Designing a minibinder against a CUB domain of rat cubilin

Exposed beta strands pose a double chemical problem: a partner must satisfy their backbone hydrogen bonds while fitting the side chains between them. At this site on a CUB domain of rat cubilin, those side chains are a mixture of aromatic, polar and charged.

The target sequence: CGGTYNATSTPQNASSPHLSNIGRPYSTCTWVIAAPPQQQVQITVWDLQLPSQDCSQSYLELQDSVQTGGNRVTQFCGANYTTLPVFYSSMSTAVVVFKSGVLNRNSQVQFSYQIA

The starting binder: LRRRLRGTTRLRLPAPAGTTLRLRRRDAPGPTILFHFPEPTPNFDIVFKDADDDDEYELERIQ

Predicted complex (target, then binder):
């Protein structure tokens, strides 16, 4: 799951895989979203299901890759919010990391990406 | 609203519709990250991590 994707002016969707089997250990999906130089990435998360309030177990992470070794990281841990903000990267790259918990069937993310 | 952030910080705050938050490095020029809330978010709960340095950041409402 994940990969490297180019943002365009039209929103494009990405999602975590649907897992029908219970018993897989932690799964981590990483999406690297690139916009053209001097343009930014907009990310809209419209479905997020996290089974635990514990950041060590599961999370959605948004990274702004402005410096080698100096990424700014924002994590969402828990399921007590009704909406999520629209995220705008500062440079032309954003990274979305989704870590599922021990029981993957209750963990899901769906988001769109585009040039901001 | 203005909050100083360093290391790992957990924030819980309400965000009315139309709120825009800016995350920037304190006392330094450079790029900023924006979070825009198009809908009301009465219990926004988020963790900020800075993986590689001890710089302070500011989270500031600009709208």
């Amino acid at each position: 799951c994940g990969g490297t994707y180019n943002a365009t002016s039209t929103p494009q969707n990405a999602s975590s895989p649907h897992l029908s089997n219970i018993g897989r250990p932690y799964s981590t999906c990483t999406w690297v979203i690139a916009a053209p130089p001097q343009q930014q990435v907009q990310i809209t998360v419209w479905d997020l299901q996290l089974p635990s309030q514990d950041c060590s177990q599961s999370y959605l992470e948004l990274q702004d890759s402005v410096q080698t070794g100096g990424n700014r990281v924002t994590q969402f841990c828990g399921a007590n919010y009704t909406t999520l903000p629209v995220f705008y990267s500062s440079m032309s790259t954003a990274v979305v990391v989704f870590k599922s918990g021990v029981l993957n069937r209750n963990s899901q993310v769906q988001f769109s990406y585009q040039i901001a | 609203l203005r909050r100083r952030l360093r290391g790992t910080t957990r924030l819980r705050l309400p965000a009315p519709a139309g709120t825009t938050l800016r995350l920037r490095r304190r006392d330094a020029p450079g790029p900023t990250i924006l979070f825009h809330f198009p809908e009301p978010t009465p219990n926004f709960d988020i963790v900020f991590k800075d993986a590689d340095d001890d710089d302070e950041y500011e989270l500031e409402r600009i709208q």

All structures and outcomes here are computed predictions, not laboratory measurements. Every swap is in the binder, and every residue mentioned with a number above 60 is the target's.

Initially, binder strand 4 pairs with target Val86 and Tyr88, while strand 5 and the following loop pair with Gln75 and Val73. Each design is made from, and compared with, the best so far, called the template.

The first design is F35W+P40A+F44Y+K49E. Phe35 rests on Thr74, Pro85 and Phe87, Phe44 on Phe76 and Pro85, and Lys49 on Val73 and Gln75; Pro40 is peripheral. The predicted consequence for complex formation is a loss. No reliable pose emerges. The enlarged rings may crowd Pro85, though no swap is isolated.

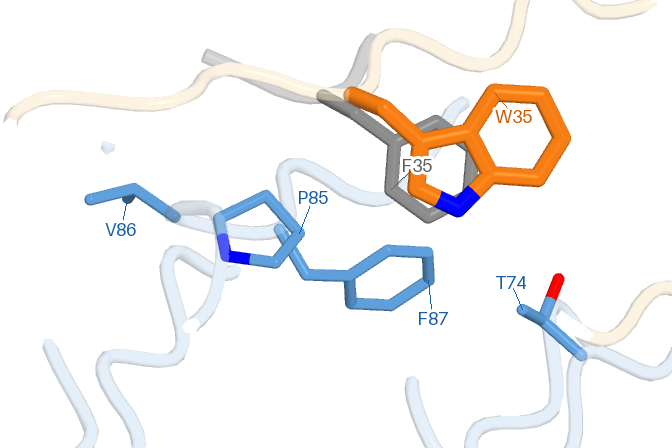
F35W overlaid on the earlier pose, with the old side chain gray, the new orange, and target Thr74, Pro85 and Phe87 blue. Only one of the repeated predictions is pictured each time, with dashes for its possible hydrogen bonds; a bond that most other predictions lack is treated as absent in the text.

I46H replaces an isoleucine lying against Thr74 and Phe76. Prediction places it about level with the template, which stays. Its pose is uncertain, however, so this is weak evidence that histidine fits.

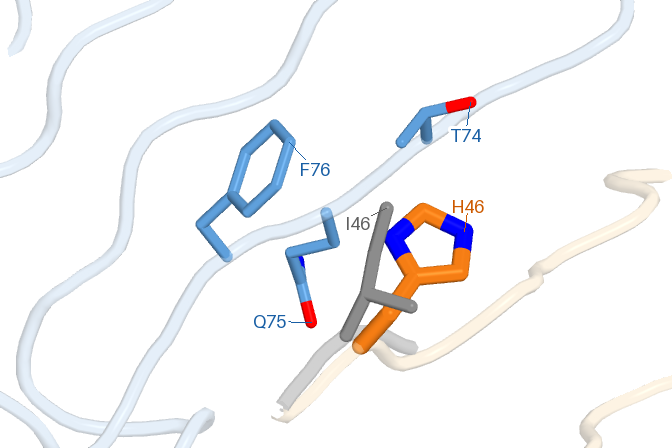
I46H beside target Thr74, Gln75 and Phe76.

In R25A+I33R+L34T+Y57H, the original Arg25, Ile33 and Tyr57 surround Arg72, and Leu34 lies on Tyr88. The design is expected to bind less strongly than the template. It cannot be placed with confidence; repulsion between the new Arg33 and target Arg72 is one possible cause.

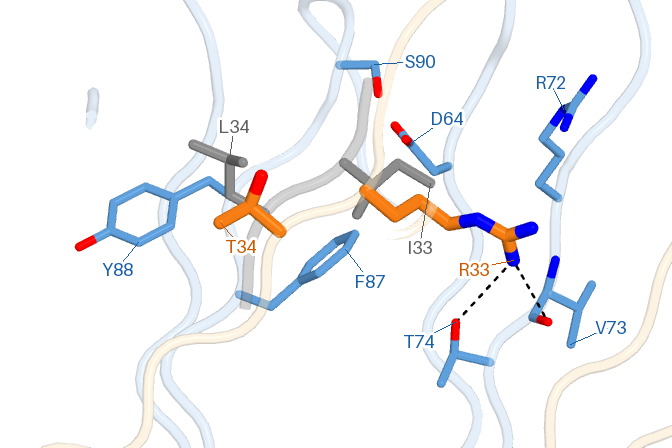
I33R+L34T with target Asp64, Arg72, Phe87 and Tyr88.

R25L+L34A+N43Y+Y57L alters two neighbors of Arg72, the leucine on Tyr88, and an asparagine grazing Tyr81. The modelled result is a loss, with no dependable pose. Shortening Leu34 may uncover Tyr88, but three other swaps cloud that reading.

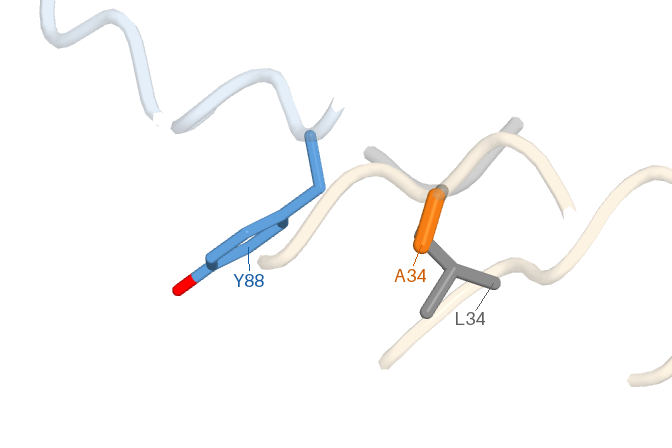
L34A beside target Tyr88.

I33T changes an isoleucine pressed against Asp64, Arg72 and Phe87. The calculation puts it far above the template, which it replaces. Thr33 keeps the Phe87 contact and hydrogen bonds to Asp64, probably suiting this charged corner better than pure hydrocarbon does. Elsewhere, Lys49 gains a salt bridge to Glu61, and Glu39 eases off Thr83.

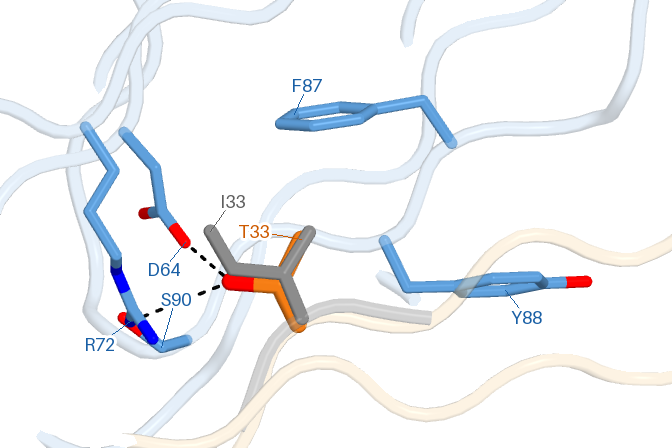
I33T among target Asp64, Arg72 and Phe87.

F35K+P38K+F44Y+D45S changes two rings on Pro85, the proline on Val86, and Asp45, which has a backbone hydrogen bond to Tyr81. Predicted binding is far weaker than the template's. No clear pose remains, and burying lysine in Phe35's largely nonpolar place is a likely cost.

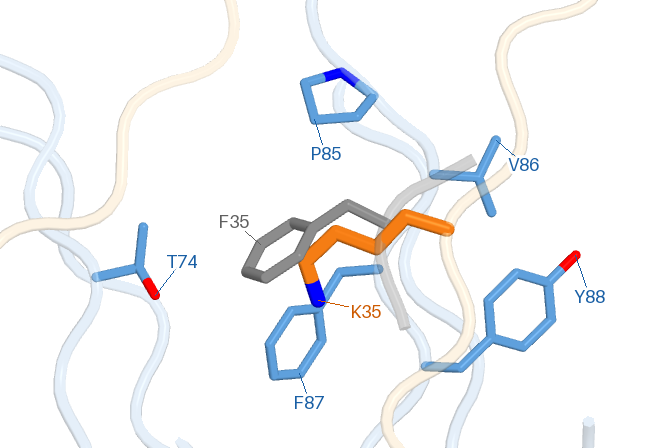
F35K overlaid on the earlier pose, with target Thr74, Pro85 and Phe87.

In E39R+K49I, the original Glu39 only brushes Thr83, while Lys49 bridges to Glu61 and hydrogen bonds to Gln75. The computed effect is a loss. Arg39 reaches Thr83, and Ile49 retains the backbone bond to Val73 but forfeits both of those polar links, which may explain the decline. Binder Arg10 also loses a hydrogen bond to Cys77.

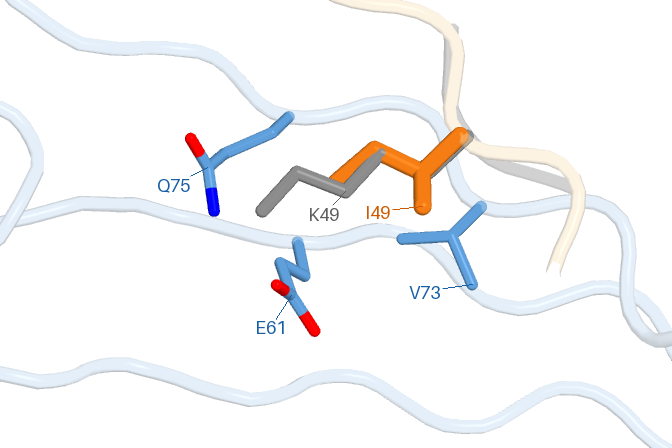
K49I with target Glu61, Val73 and Gln75.

T41V+D45F replaces a threonine hydrogen bonded to Thr83 and the aspartate beside Tyr81. Modelling ranks it above the template, and both swaps carry forward. Val41 now leans on Thr83, while Phe45 covers Cys77 and keeps the backbone bond to Tyr81. The added nonpolar contact plausibly outweighs the hydrogen bonds lost from Thr41 and Arg10, though neither swap can be credited alone.

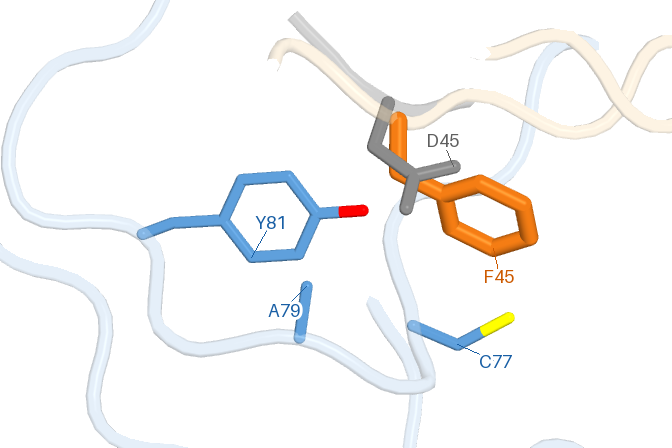
D45F with target Cys77, Ala79 and Tyr81.

L13I+H36Y changes a leucine with no lasting target contact and a histidine whose backbone pairs with Val86. The design is predicted to bind far less strongly. Tyr36 keeps the pairing and adds contact with Val86, but Phe45 leaves Cys77, perhaps reflecting a shifted fit.

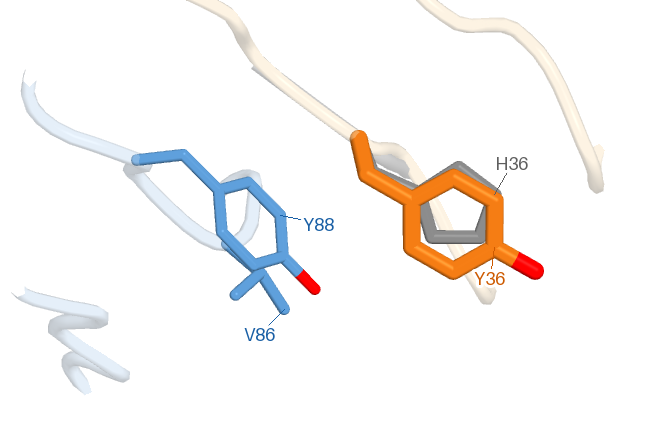
H36Y beside target Val86 and Tyr88.

F44R+F48A removes one ring seated on Phe76 and Pro85 and another skimming Arg72, Val73 and Thr74. It falls far below the template in prediction, without a trustworthy pose. Arginine probably suits that hydrophobic seat poorly, and Phe48 may support the binder's own fold.

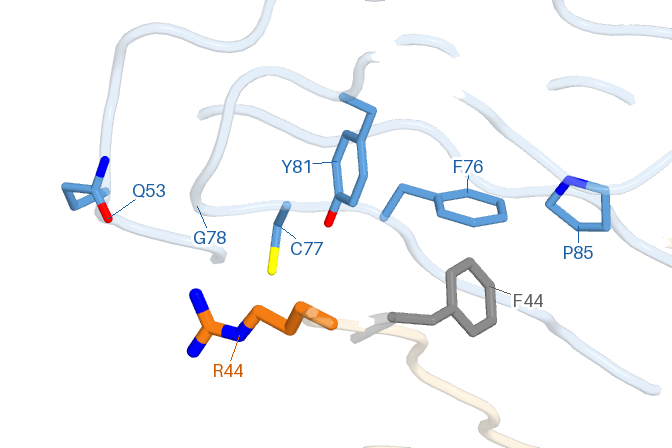
F44R among target Phe76, Tyr81 and Pro85.

H36Y alone revisits the position paired with Val86. The predicted consequence is a large loss, so this swap suffices to harm this template. The backbone pairing survives, and the contacts offer no explanation.

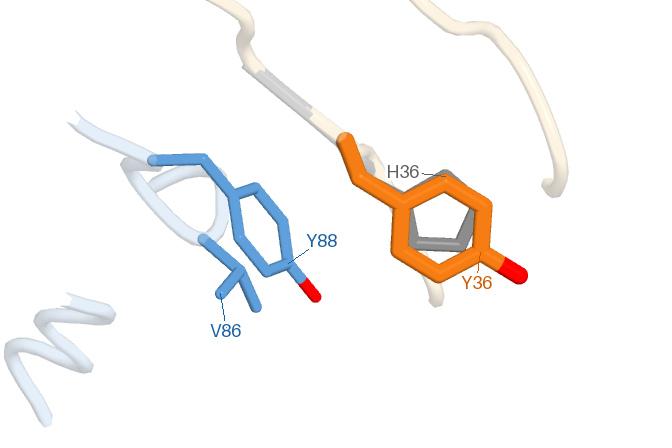
H36Y with target Val86 and Tyr88.

F45Q+F48K replaces the ring on Cys77 and the ring near Val73. Binding is expected to be much weaker than the template's. Gln45 hydrogen bonds to the Cys77 backbone, but the Tyr81 bond goes, Lys48 scarcely reaches Val73, and Ile46 leaves Phe76. Together, these polar side chains seem to loosen strand 5.

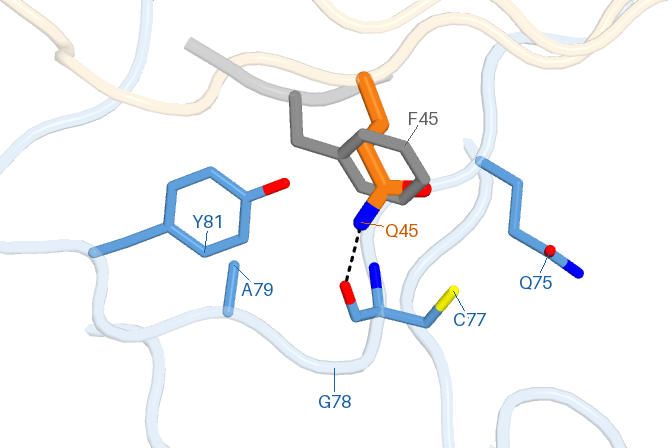
F45Q with target Cys77, Gly78 and Tyr81.

R25Y+L34M+V41A+F45L changes an arginine grazing Arg72 and the residues on Tyr88, Thr83 and Cys77. The calculation places it below the template. Tyr25 meets Val66 and Arg72, Met34 holds Tyr88, and Phe35 and Phe44 gain contacts. However, Ala41 loses Thr83, Leu45 shifts to Gly78, and the Lys49 salt bridge opens, losses that may outweigh the gains.

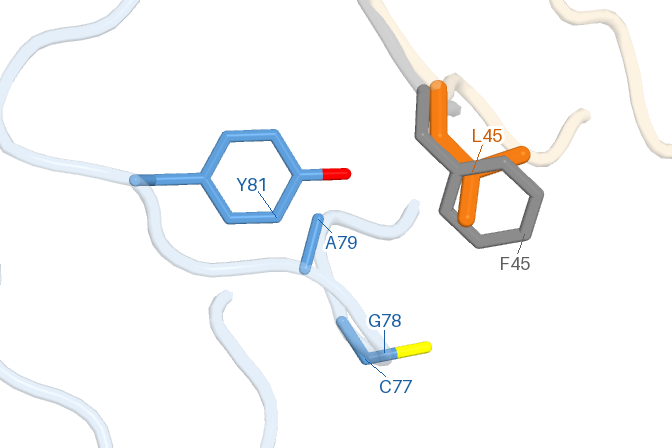
F45L near target Cys77, Gly78 and Tyr81.

R25K keeps the charge of a residue at the fringe of Arg72. The modelled effect on complex formation is a large loss. The pose becomes unreliable, which so slight an original contact does not explain.

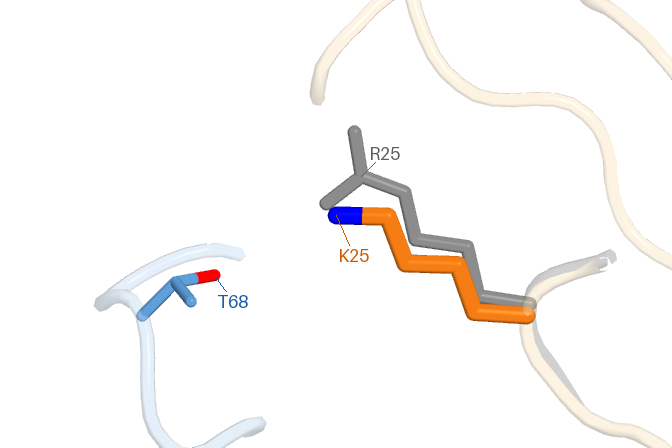
R25K near target Thr68.

In L23V+E39M+F48L+K49L, the original Leu23 lies on Arg72, Glu39 and Phe48 make glancing contacts, and Lys49 engages Glu61 and Val73. The design is computed to bind far less strongly. With no credible pose, the missing lysine charge and Phe48 ring are only suspects.

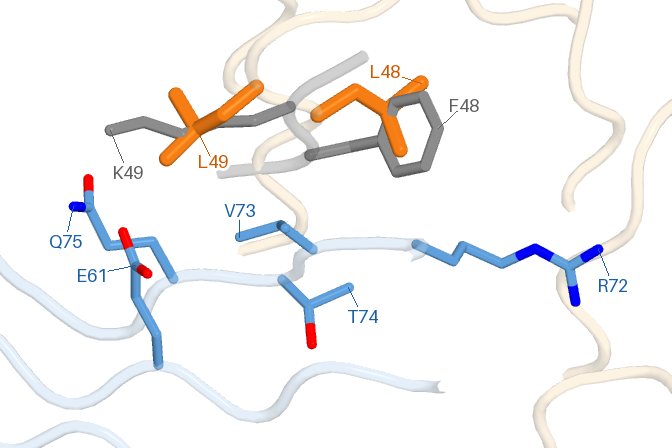
F48L+K49L overlaid on the earlier pose, with target Glu61, Val73, Thr74 and Gln75.

L13I+R25K+P40A+Y57T changes two residues without stable target contacts, plus Arg25 near Arg72 and Tyr57 against it. Prediction puts it above the template, and all four swaps are kept. Lys25 and Thr57 only brush the target, while Phe35 gains Phe76, Phe44 gains Tyr81 and Val47 settles on Gln75; the Lys49 salt bridge is lost. The strands may seat more closely, and R25K's effect evidently depends on its companions.

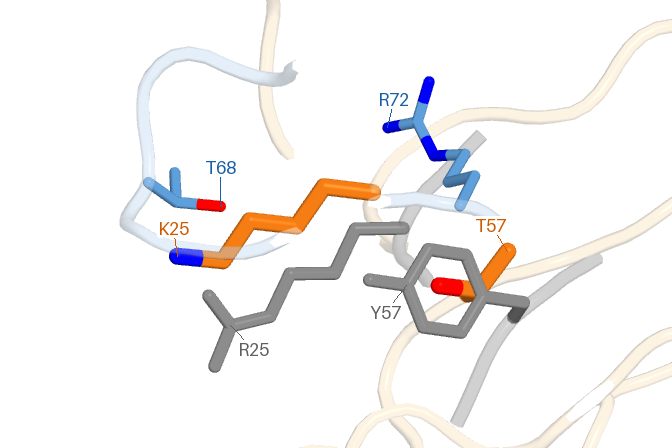
R25K+Y57T with target Thr68 and Arg72.

H36Y, on this new template, again replaces the histidine paired with Val86. Predicted binding is about as strong as the template's, and histidine stays. The pairing persists, while Pro31 loses Ser90 and Val41 loses Thr83. These contacts do not explain why tyrosine is now tolerated.

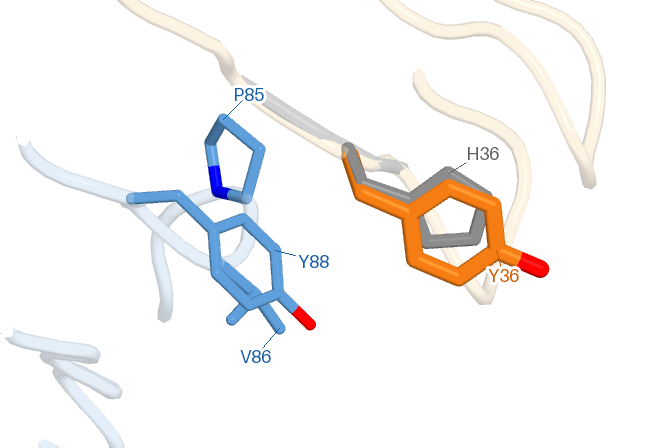
H36Y beside target Pro85, Val86 and Tyr88.

The best design overall, predicted to be far better than the start and with a confidently modelled interface, is L13I+R25K+I33T+P40A+T41V+D45F+Y57T: LRRRLRGTTRLRIPAPAGTTLRLRKRDAPGPTTLFHFPEAVPNFFIVFKDADDDDETELERIQ

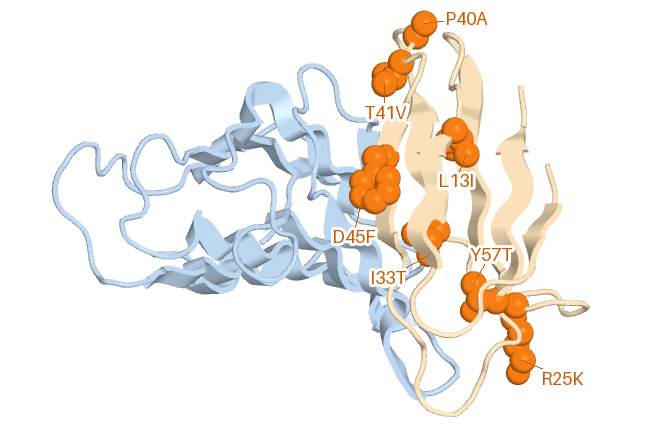
The final complex, target pale blue and binder pale orange, with side chains that differ from the start as orange spheres.

The predictions favor a binder that pairs with both target strands, through Leu34 and His36 on one side and Val47 and Lys49 on the other. Between them, nonpolar Phe35, Phe37, Phe44 and Ile46 cover the patch formed by Thr74, Phe76, Pro85 and Phe87. The clearest single preference is a small hydrogen-bonding side chain at binder position 33, where threonine finally engages both Asp64 and Arg72. Val41 and Phe45 are favored as a pair, against Thr83 and Cys77.

The predictions argue against positive charge at binder positions 33, 35 and 44, and against replacing Leu34, Phe48 or Lys49, although that evidence comes from combined swaps and the Lys49 salt bridge itself is dispensable. Tyrosine at 36 is neutral at best, and lysine at 25 is favored only in combination, so even a conservative swap needs judging in the template that will carry it.